# Stepwise replacements in a minibinder directed at SufU

The target is SufU, a bacterial zinc-dependent sulfurtransferase.

Target sequence: MSEPDREFAALDWLYQEIILDHYKRPRNFGTLEAPDVAVEEENPFCGDRILLHLKADGTRIADIRFSGRGCAISQASASMMTERVKGMDLEDALRFAEEFRQMMRGEKPFPPEGALEDLDALRGVREFPVRIKCATLAWDLLQRSLAQLLEAKEG

Starting sequence of the 64-residue minibinder: GNISEEIFERIYKLAEKVMKNNKDDKEAEDKIILLIMAAEAAHRKGILTEEDYKKLREYLKSLL

Computed backbone of the complex, before any changes:
Amino acid sequence: MSEPDREFAALDWLYQEIILDHYKRPRNFGTLEAPDVAVEEENPFCGDRILLHLKADGTRIADIRFSGRGCAISQASASMMTERVKGMDLEDALRFAEEFRQMMRGEKPFPPEGALEDLDALRGVREFPVRIKCATLAWDLLQRSLAQLLEAKEG
Amino acid sequence: GNISEEIFERIYKLAEKVMKNNKDDKEAEDKIILLIMAAEAAHRKGILTEEDYKKLREYLKSLL
């Protein structure tokens, strides 16, 4: 570990240690062998690329994985997203994804600090408009995936 | 010194090292943004005074 990286570790509580932890130790990273939905998107401004695999069991998210590459913000957001929504009802996850995207875009207030657990760490990204897409990229993919699953089940 | 000044100096020094050690503008920018978010969190938690936070935020944004 280089000298600057050691100093970042010494200030983990000041660097939003949650974001760095999710970046360095992403949850649910990888792919599924037989996903019900596979979607991918690239952020054209920074070249971040996320692939999302999702598997449903009845009306719930049974498994979810992400892979790809990107900045610390997009990777941590994807990691947090997968951890938050795994096991959720599909419609509840869809509503939550839209609410979180609204919060990041300034269309809805964040609830009191602590209420969103790890996702609270992302609230500061709103100060950087061009980086808001980094924080929402994984959630855009989730919304598309869930919409596809819900349409298929209606048919 | 007081805790606000200590945290200010730590973040300031980390930003200087980021700018010296990173030749990739994207990687440096990512690290500076995380430092701004850490400063903002420290201010929300009452660790940085508003004055120290505003000075630090202005400096860090100037590096972007």

The site on SufU is largely helical. It includes a stretch from Leu11 to Tyr23, the segment Cys71 to Ile73, the loop residue Glu113 and a stretch from Ala121 to Arg131.

All structures and effects on binding described here are computed, not measured. Each step modifies the parent sequence, meaning the best design so far, and its replacements are carried forward only if the prediction improves. The starting design has no reliably predicted position on the target.

## Step 1. E40Y

The replacement falls on Glu40 in binder helix 2, whose contacts are undefined in the starting design. Introducing E40Y lowers the binder's predicted affinity, and the parent sequence is retained. The tyrosine variant cannot be placed reliably either, so no contact explains the decline.

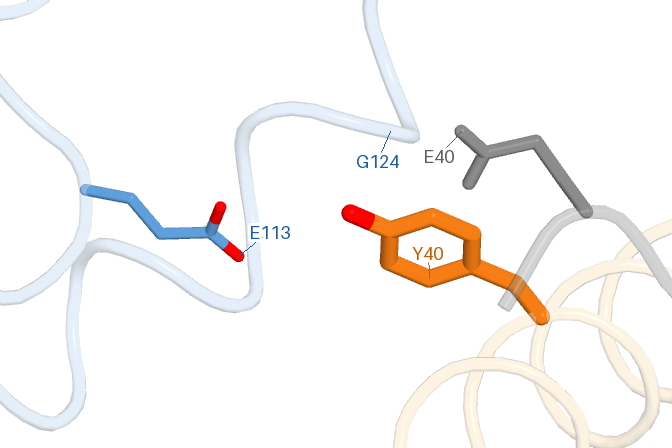
E40Y with target Glu113 and Gly124, showing the old side chain in gray, the new one in orange and target residues in blue. Each close-up shows one of several predicted models, with close polar atoms joined by dashes; the description keeps to bonds found in a majority of the models.

## Step 2. K17R

Lys17, in binder helix 1, has no assignable partner. K17R seems to leave predicted affinity intact and is not adopted. Arginine preserves the positive charge, and the binding mode remains unresolved.

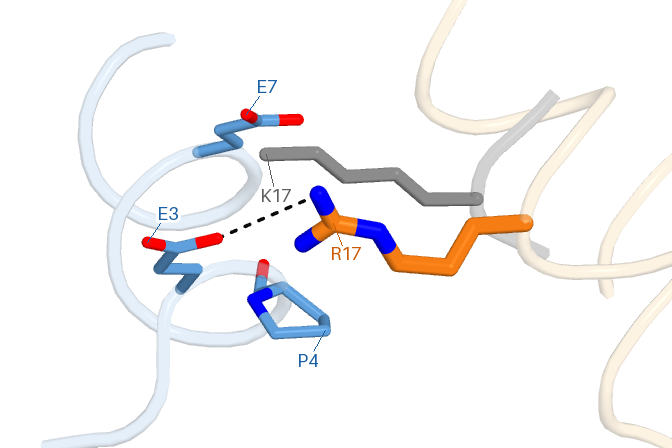
K17R with target Glu3, Pro4 and Glu7.

## Step 3. L14I

Binder Leu14, a helix 1 residue without defined contacts, becomes its β-branched isomer. In comparison to the parent sequence, the binder carrying L14I shows essentially no change in computed affinity. Its placement stays uncertain, and leucine is retained.

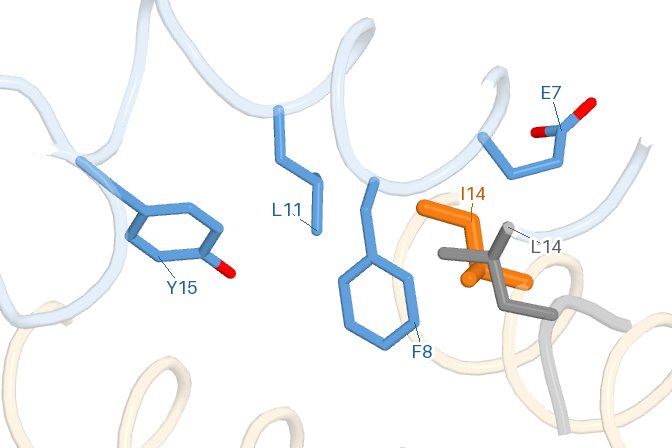
L14I with target Glu7, Phe8, Leu11 and Tyr15.

## Step 4. E6R, K13S and I33M

Binder Glu6 and Lys13 lie in helix 1 and Ile33 in helix 2, all without established partners. Introducing E6R, K13S and I33M lowers predicted affinity, and the set is discarded. The complex remains poorly defined, and the loss cannot be assigned to any one replacement.

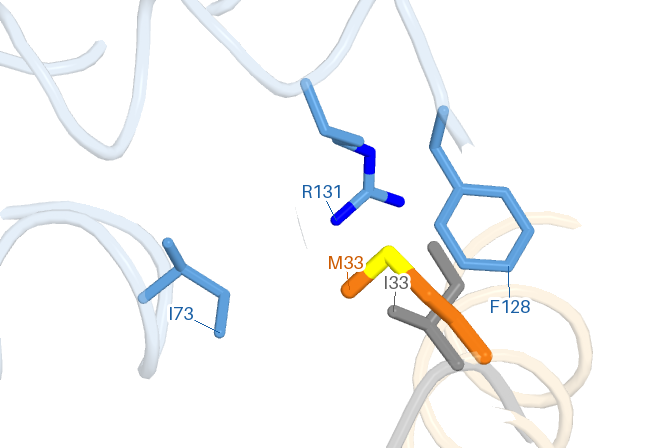
I33M with target Ile73, Phe128 and Arg131.

## Step 5. E29G, R44G and L64P

This step alters binder Glu29 and Arg44 in helix 2 and the terminal loop residue Leu64, whose contacts are unknown. Together, E29G, R44G and L64P seem to diminish modelled affinity, and none is kept. No dependable binding mode emerges. Two glycines could destabilize the helix, although their effect is not separated from that of the proline.

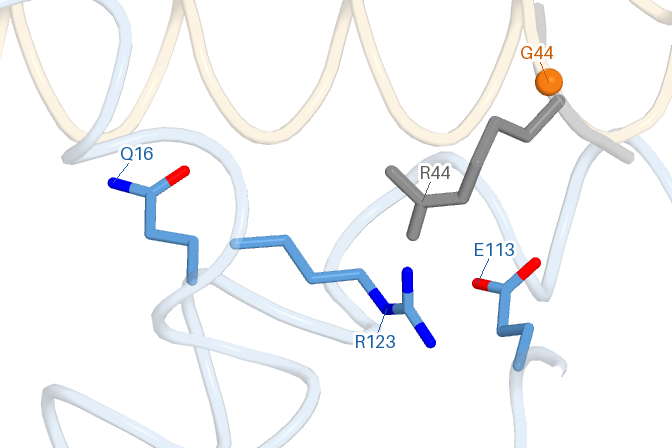
R44G with target Gln16, Glu113 and Arg123.

## Step 6. L14M

Binder Leu14, still without a defined partner, becomes the more flexible methionine. Relative to the parent sequence, the binder carrying L14M shows about the same predicted affinity and is not carried forward. Met14 rests against target Phe8, but this hydrophobic contact brings no evident benefit.

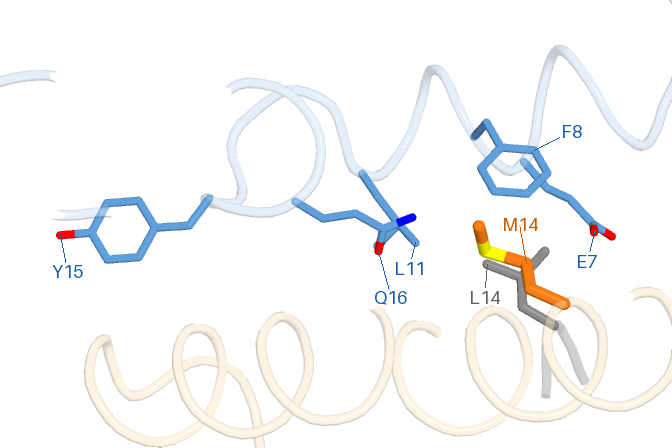
L14M with target Glu7, Phe8, Leu11, Tyr15 and Gln16.

## Step 7. R10A and D30N

Neither Arg10 in binder helix 1 nor Asp30 in helix 2 has assignable contacts. Introducing R10A and D30N lowers computed affinity, so the parent sequence stands. Each replacement removes a charge, but the unresolved complex does not reveal whether either charge matters.

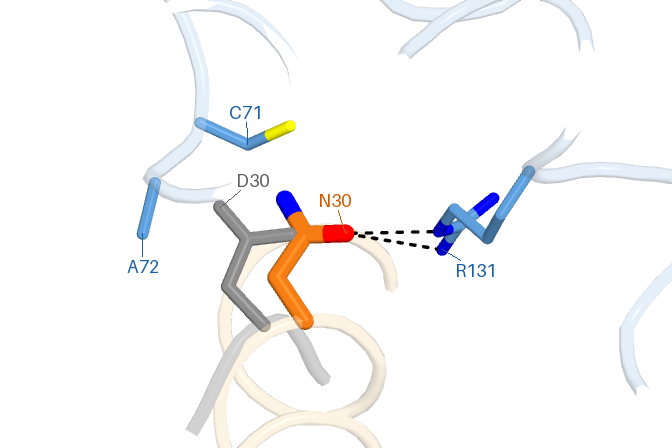
D30N with target Cys71, Ala72 and Arg131.

## Step 8. L14E and I33N

Binder Leu14 and Ile33, both lacking defined contacts, are exchanged for polar residues. L14E and I33N jointly seem to diminish predicted affinity and are set aside. The binder's position remains uncertain. Loss of hydrophobic surface or the low helix propensity of asparagine may contribute.

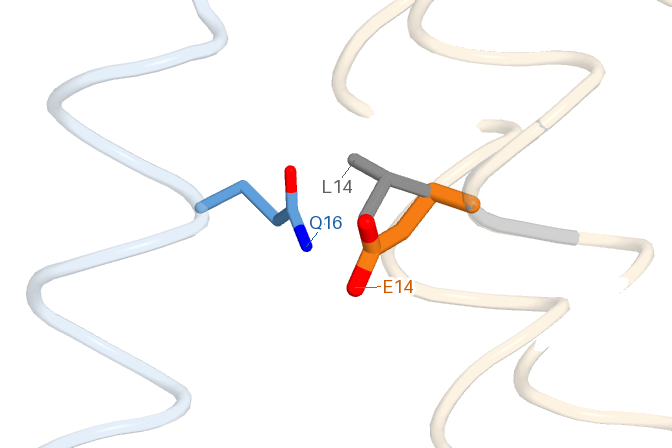
L14E with target Gln16, the old binder being superimposed on the new pose.

## Step 9. I7Y

Ile7, in binder helix 1, has no established partner. In comparison to the parent sequence, the binder carrying I7Y shows no appreciable change in modelled affinity. The aromatic ring does not settle the binding mode, and isoleucine stays.

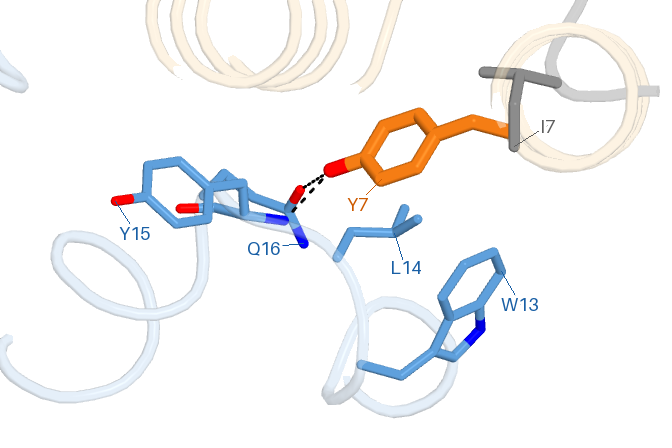
I7Y with target Trp13, Leu14, Tyr15 and Gln16.

## Step 10. L14E, M37L and A42K

Binder Leu14 in helix 1 is replaced along with Met37 and Ala42 in helix 2, none of which has defined contacts. Introducing L14E, M37L and A42K raises predicted affinity, and this variant becomes the parent sequence.

The binder now takes up a defined position. Its Glu14 lies against target Leu11, its Leu37 fits against target Gly124 and Val125, and its Lys42 forms a salt bridge with target Glu17. Glycine leaves room for a neighbouring side chain to approach closely, so nonpolar packing there and a charge pair elsewhere may together orient helix 2. This step does not separate the three contributions.

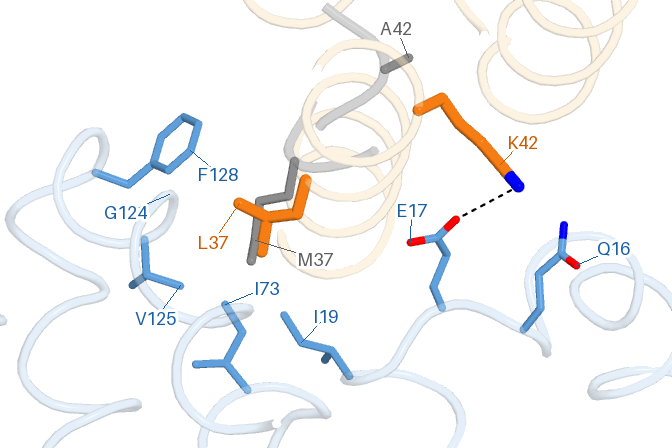
M37L and A42K with target Gln16, Glu17, Ile19, Ile73, Gly124, Val125 and Phe128.

## Step 11. L37T

Binder Leu37 contacts target Gly124 and Val125. L37T seems to diminish computed affinity, and leucine is retained. With threonine, the binder can no longer be placed reliably. This shorter, polar residue probably covers the nonpolar patch poorly, and it is also less favorable in a helix.

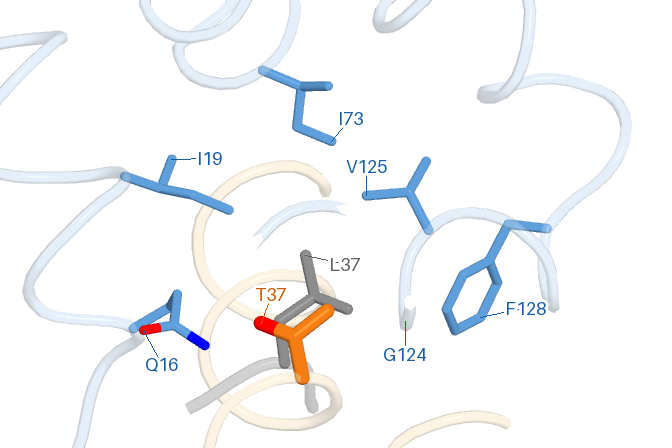
L37T with target Gln16, Ile19, Ile73, Gly124, Val125 and Phe128.

## Step 12. E6R

Glu6, in binder helix 1, makes no persistent contact with SufU. Compared with the parent sequence, the binder carrying E6R shows a gain in predicted affinity, and the replacement is adopted. Arg6 likewise has no consistent partner, while binder Leu34 loses contact with target Ala72. The contacts do not explain the gain.

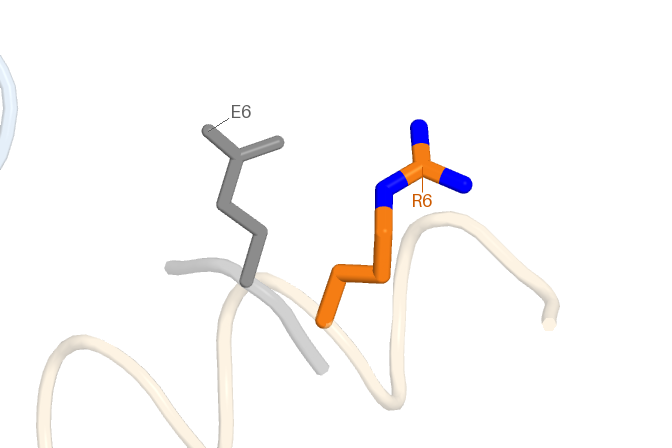
E6R, with no target residue near enough to be drawn.

## Step 13. R10A and L64M

Binder Arg10 lies against target Trp13, and the binder's terminal Leu64 against target Phe128. Introducing R10A and L64M raises modelled affinity, and both enter the parent sequence.

Ala10 contacts target Leu14, Met64 remains on Phe128, and binder Leu34 gains a hydrogen bond from its backbone to that of target Gln16. A small, helix-favoring alanine may let helix 1 sit better on this hydrophobic stretch, but the methionine could equally be responsible.

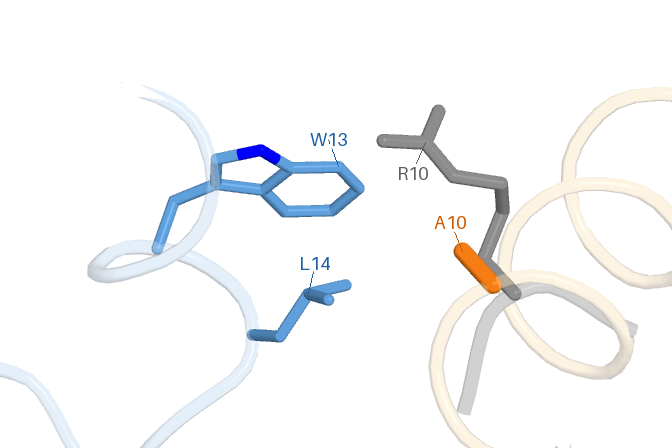
R10A with target Trp13 and Leu14.

## Step 14. E40Y

In the current parent sequence, binder Glu40 only grazes target Gly124. E40Y seems to diminish predicted affinity sharply and is rejected. Tyr40 presses against target Arg123 and Gly124, while binder Arg44 loses its salt bridge with target Asp120. The bulky ring may disturb the seating of helix 2, and removing a negative charge near Arg123 may also be unfavorable.

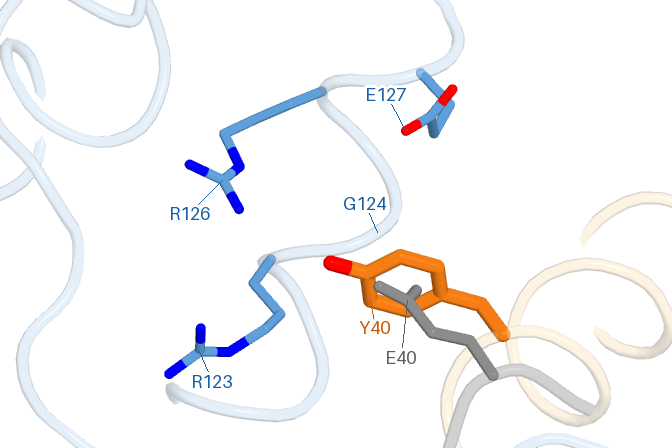
E40Y with target Arg123, Gly124, Arg126 and Glu127.

## Step 15. K26M

Binder Lys26, in the loop before helix 2, contacts target Cys46. In comparison to the parent sequence, the binder carrying K26M shows a large gain in predicted affinity and becomes the new parent.

Met26 settles against target Tyr23 and Ala72. Binder Asp30 now touches Ala72 and hydrogen-bonds to its backbone, and binder Ile33 reaches target Ile73. Further along helix 2, Leu37 loses target Val125, and Arg44 loses both its salt bridge with target Asp120 and its contact with Arg123. An uncharged, flexible side chain probably suits the Tyr23 and Ala72 surface better than lysine, and the improved fit at this end of the helix appears to outweigh those losses.

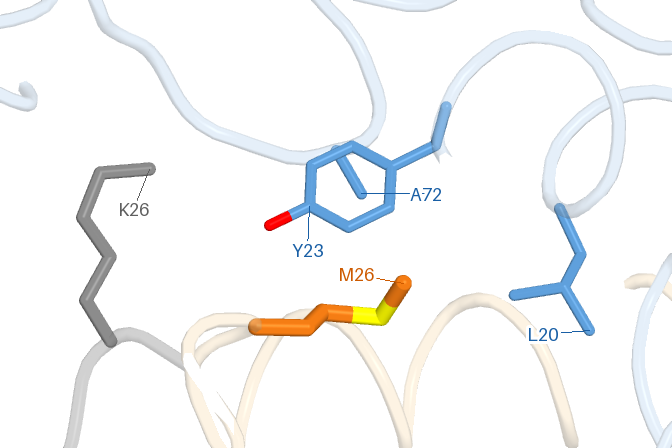
K26M with target Leu20, Tyr23 and Ala72, the old binder being superimposed on the new pose.

## Step 16. E40Y

With Met26 in place, binder Glu40 still makes only marginal contact with target Gly124. Introducing E40Y greatly lowers computed affinity, and glutamate is retained.

Tyr40 again meets target Arg123 and Gly124. Binder Leu37, Arg44 and Lys61 gain contacts with target Val125, Glu113 and Phe128, respectively, but binder Ile33 separates from Phe128. Tyrosine is thus disfavored in three backgrounds, which suggests a problem with its bulk or with the missing charge. The Asp120 salt bridge cannot be the common cause, since this parent already lacks it.

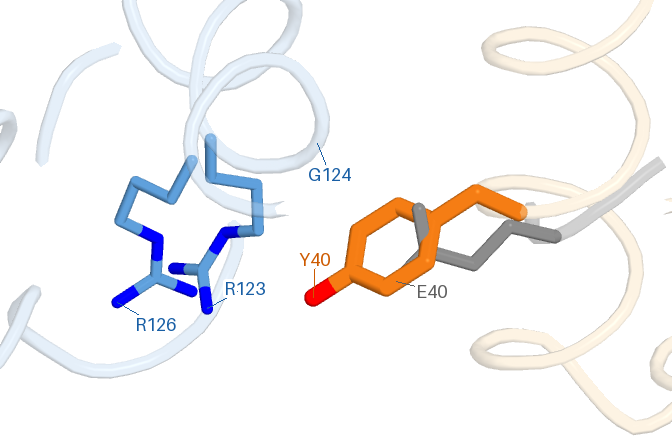
E40Y with target Arg123, Gly124 and Arg126.

## Step 17. D30N

Binder Asp30, in helix 2, contacts target Cys71 and Ala72, hydrogen-bonds to the Ala72 backbone and forms a salt bridge with target Arg131. D30N seems to diminish predicted affinity severely and is not adopted.

Asn30 makes only a hydrogen bond to Arg131. Binder Met26 shifts from target Tyr23 and Ala72 to Cys46, and binder Ile11 loses target Leu14. Binder Arg44 gains packing against target Glu113, while binder Glu40 approaches the similarly charged target Glu127. Because asparagine is nearly the same size as aspartate, the likely requirement is the carboxylate, which can accept a backbone hydrogen bond while pairing with arginine.

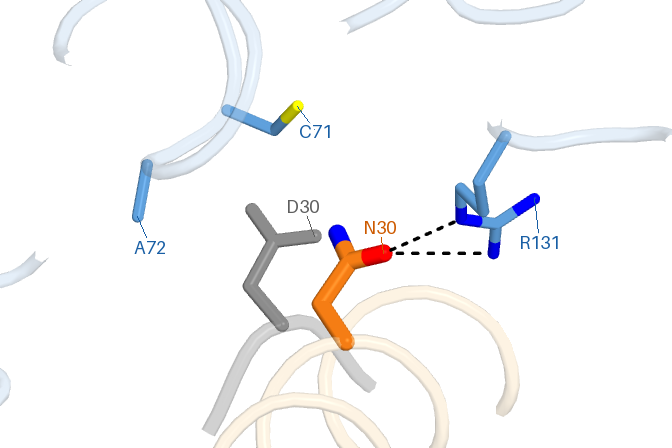
D30N with target Cys71, Ala72 and Arg131.

## Final design and interface preferences

The best design is that of step 15, carrying E6R, R10A, L14E, K26M, M37L, A42K and L64M. Its predicted affinity is far above that of the starting design, and its interface is modelled with confidence.

Final sequence: GNISERIFEAIYKEAEKVMKNNKDDMEAEDKIILLILAAEAKHRKGILTEEDYKKLREYLKSLM

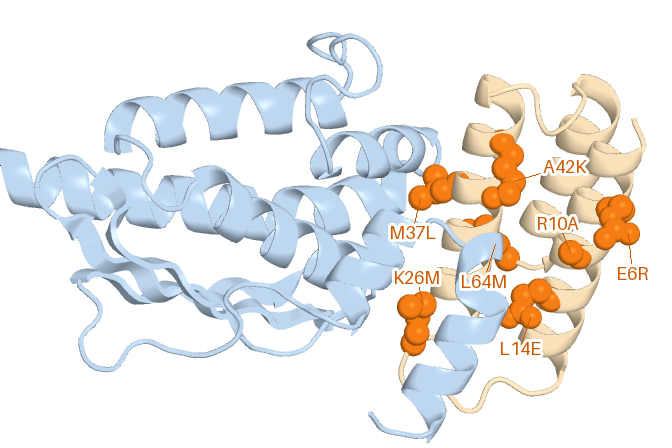
The final complex, with the target in pale blue, the binder in pale orange and side chains that differ from the start as orange spheres.

The predictions favor an interface carried by binder helix 2 and the preceding loop. Single replacements support three preferences: a flexible nonpolar residue at position 26 for target Tyr23 and Ala72, aspartate at 30 for the Ala72 backbone and Arg131, and leucine at 37 against Gly124. Around these, binder Glu29 also pairs with Arg131, Ile33 contacts target Ile73 and Phe128, and binder Ile36 and Met64 add packing on Phe128.

A second, mostly hydrophobic region covers target Trp13, Leu14 and Tyr15 with binder Ile7, Ala10, Ile11, Leu34, Leu35 and Ala38. Binder Glu14 hydrogen-bonds to Tyr15, and Lys42 now does so to the Trp13 backbone. Binder Arg44 and Arg57 form salt bridges with target Glu113 and Glu127, respectively. These roles rest mainly on the modelled structure, whereas arginine at position 6 is favored without any persistent contact.

The predictions disfavor lysine relative to methionine at binder position 26, a neutral amide at 30, a short polar residue such as threonine at 37, and tyrosine at 40, even where its ring adds contacts.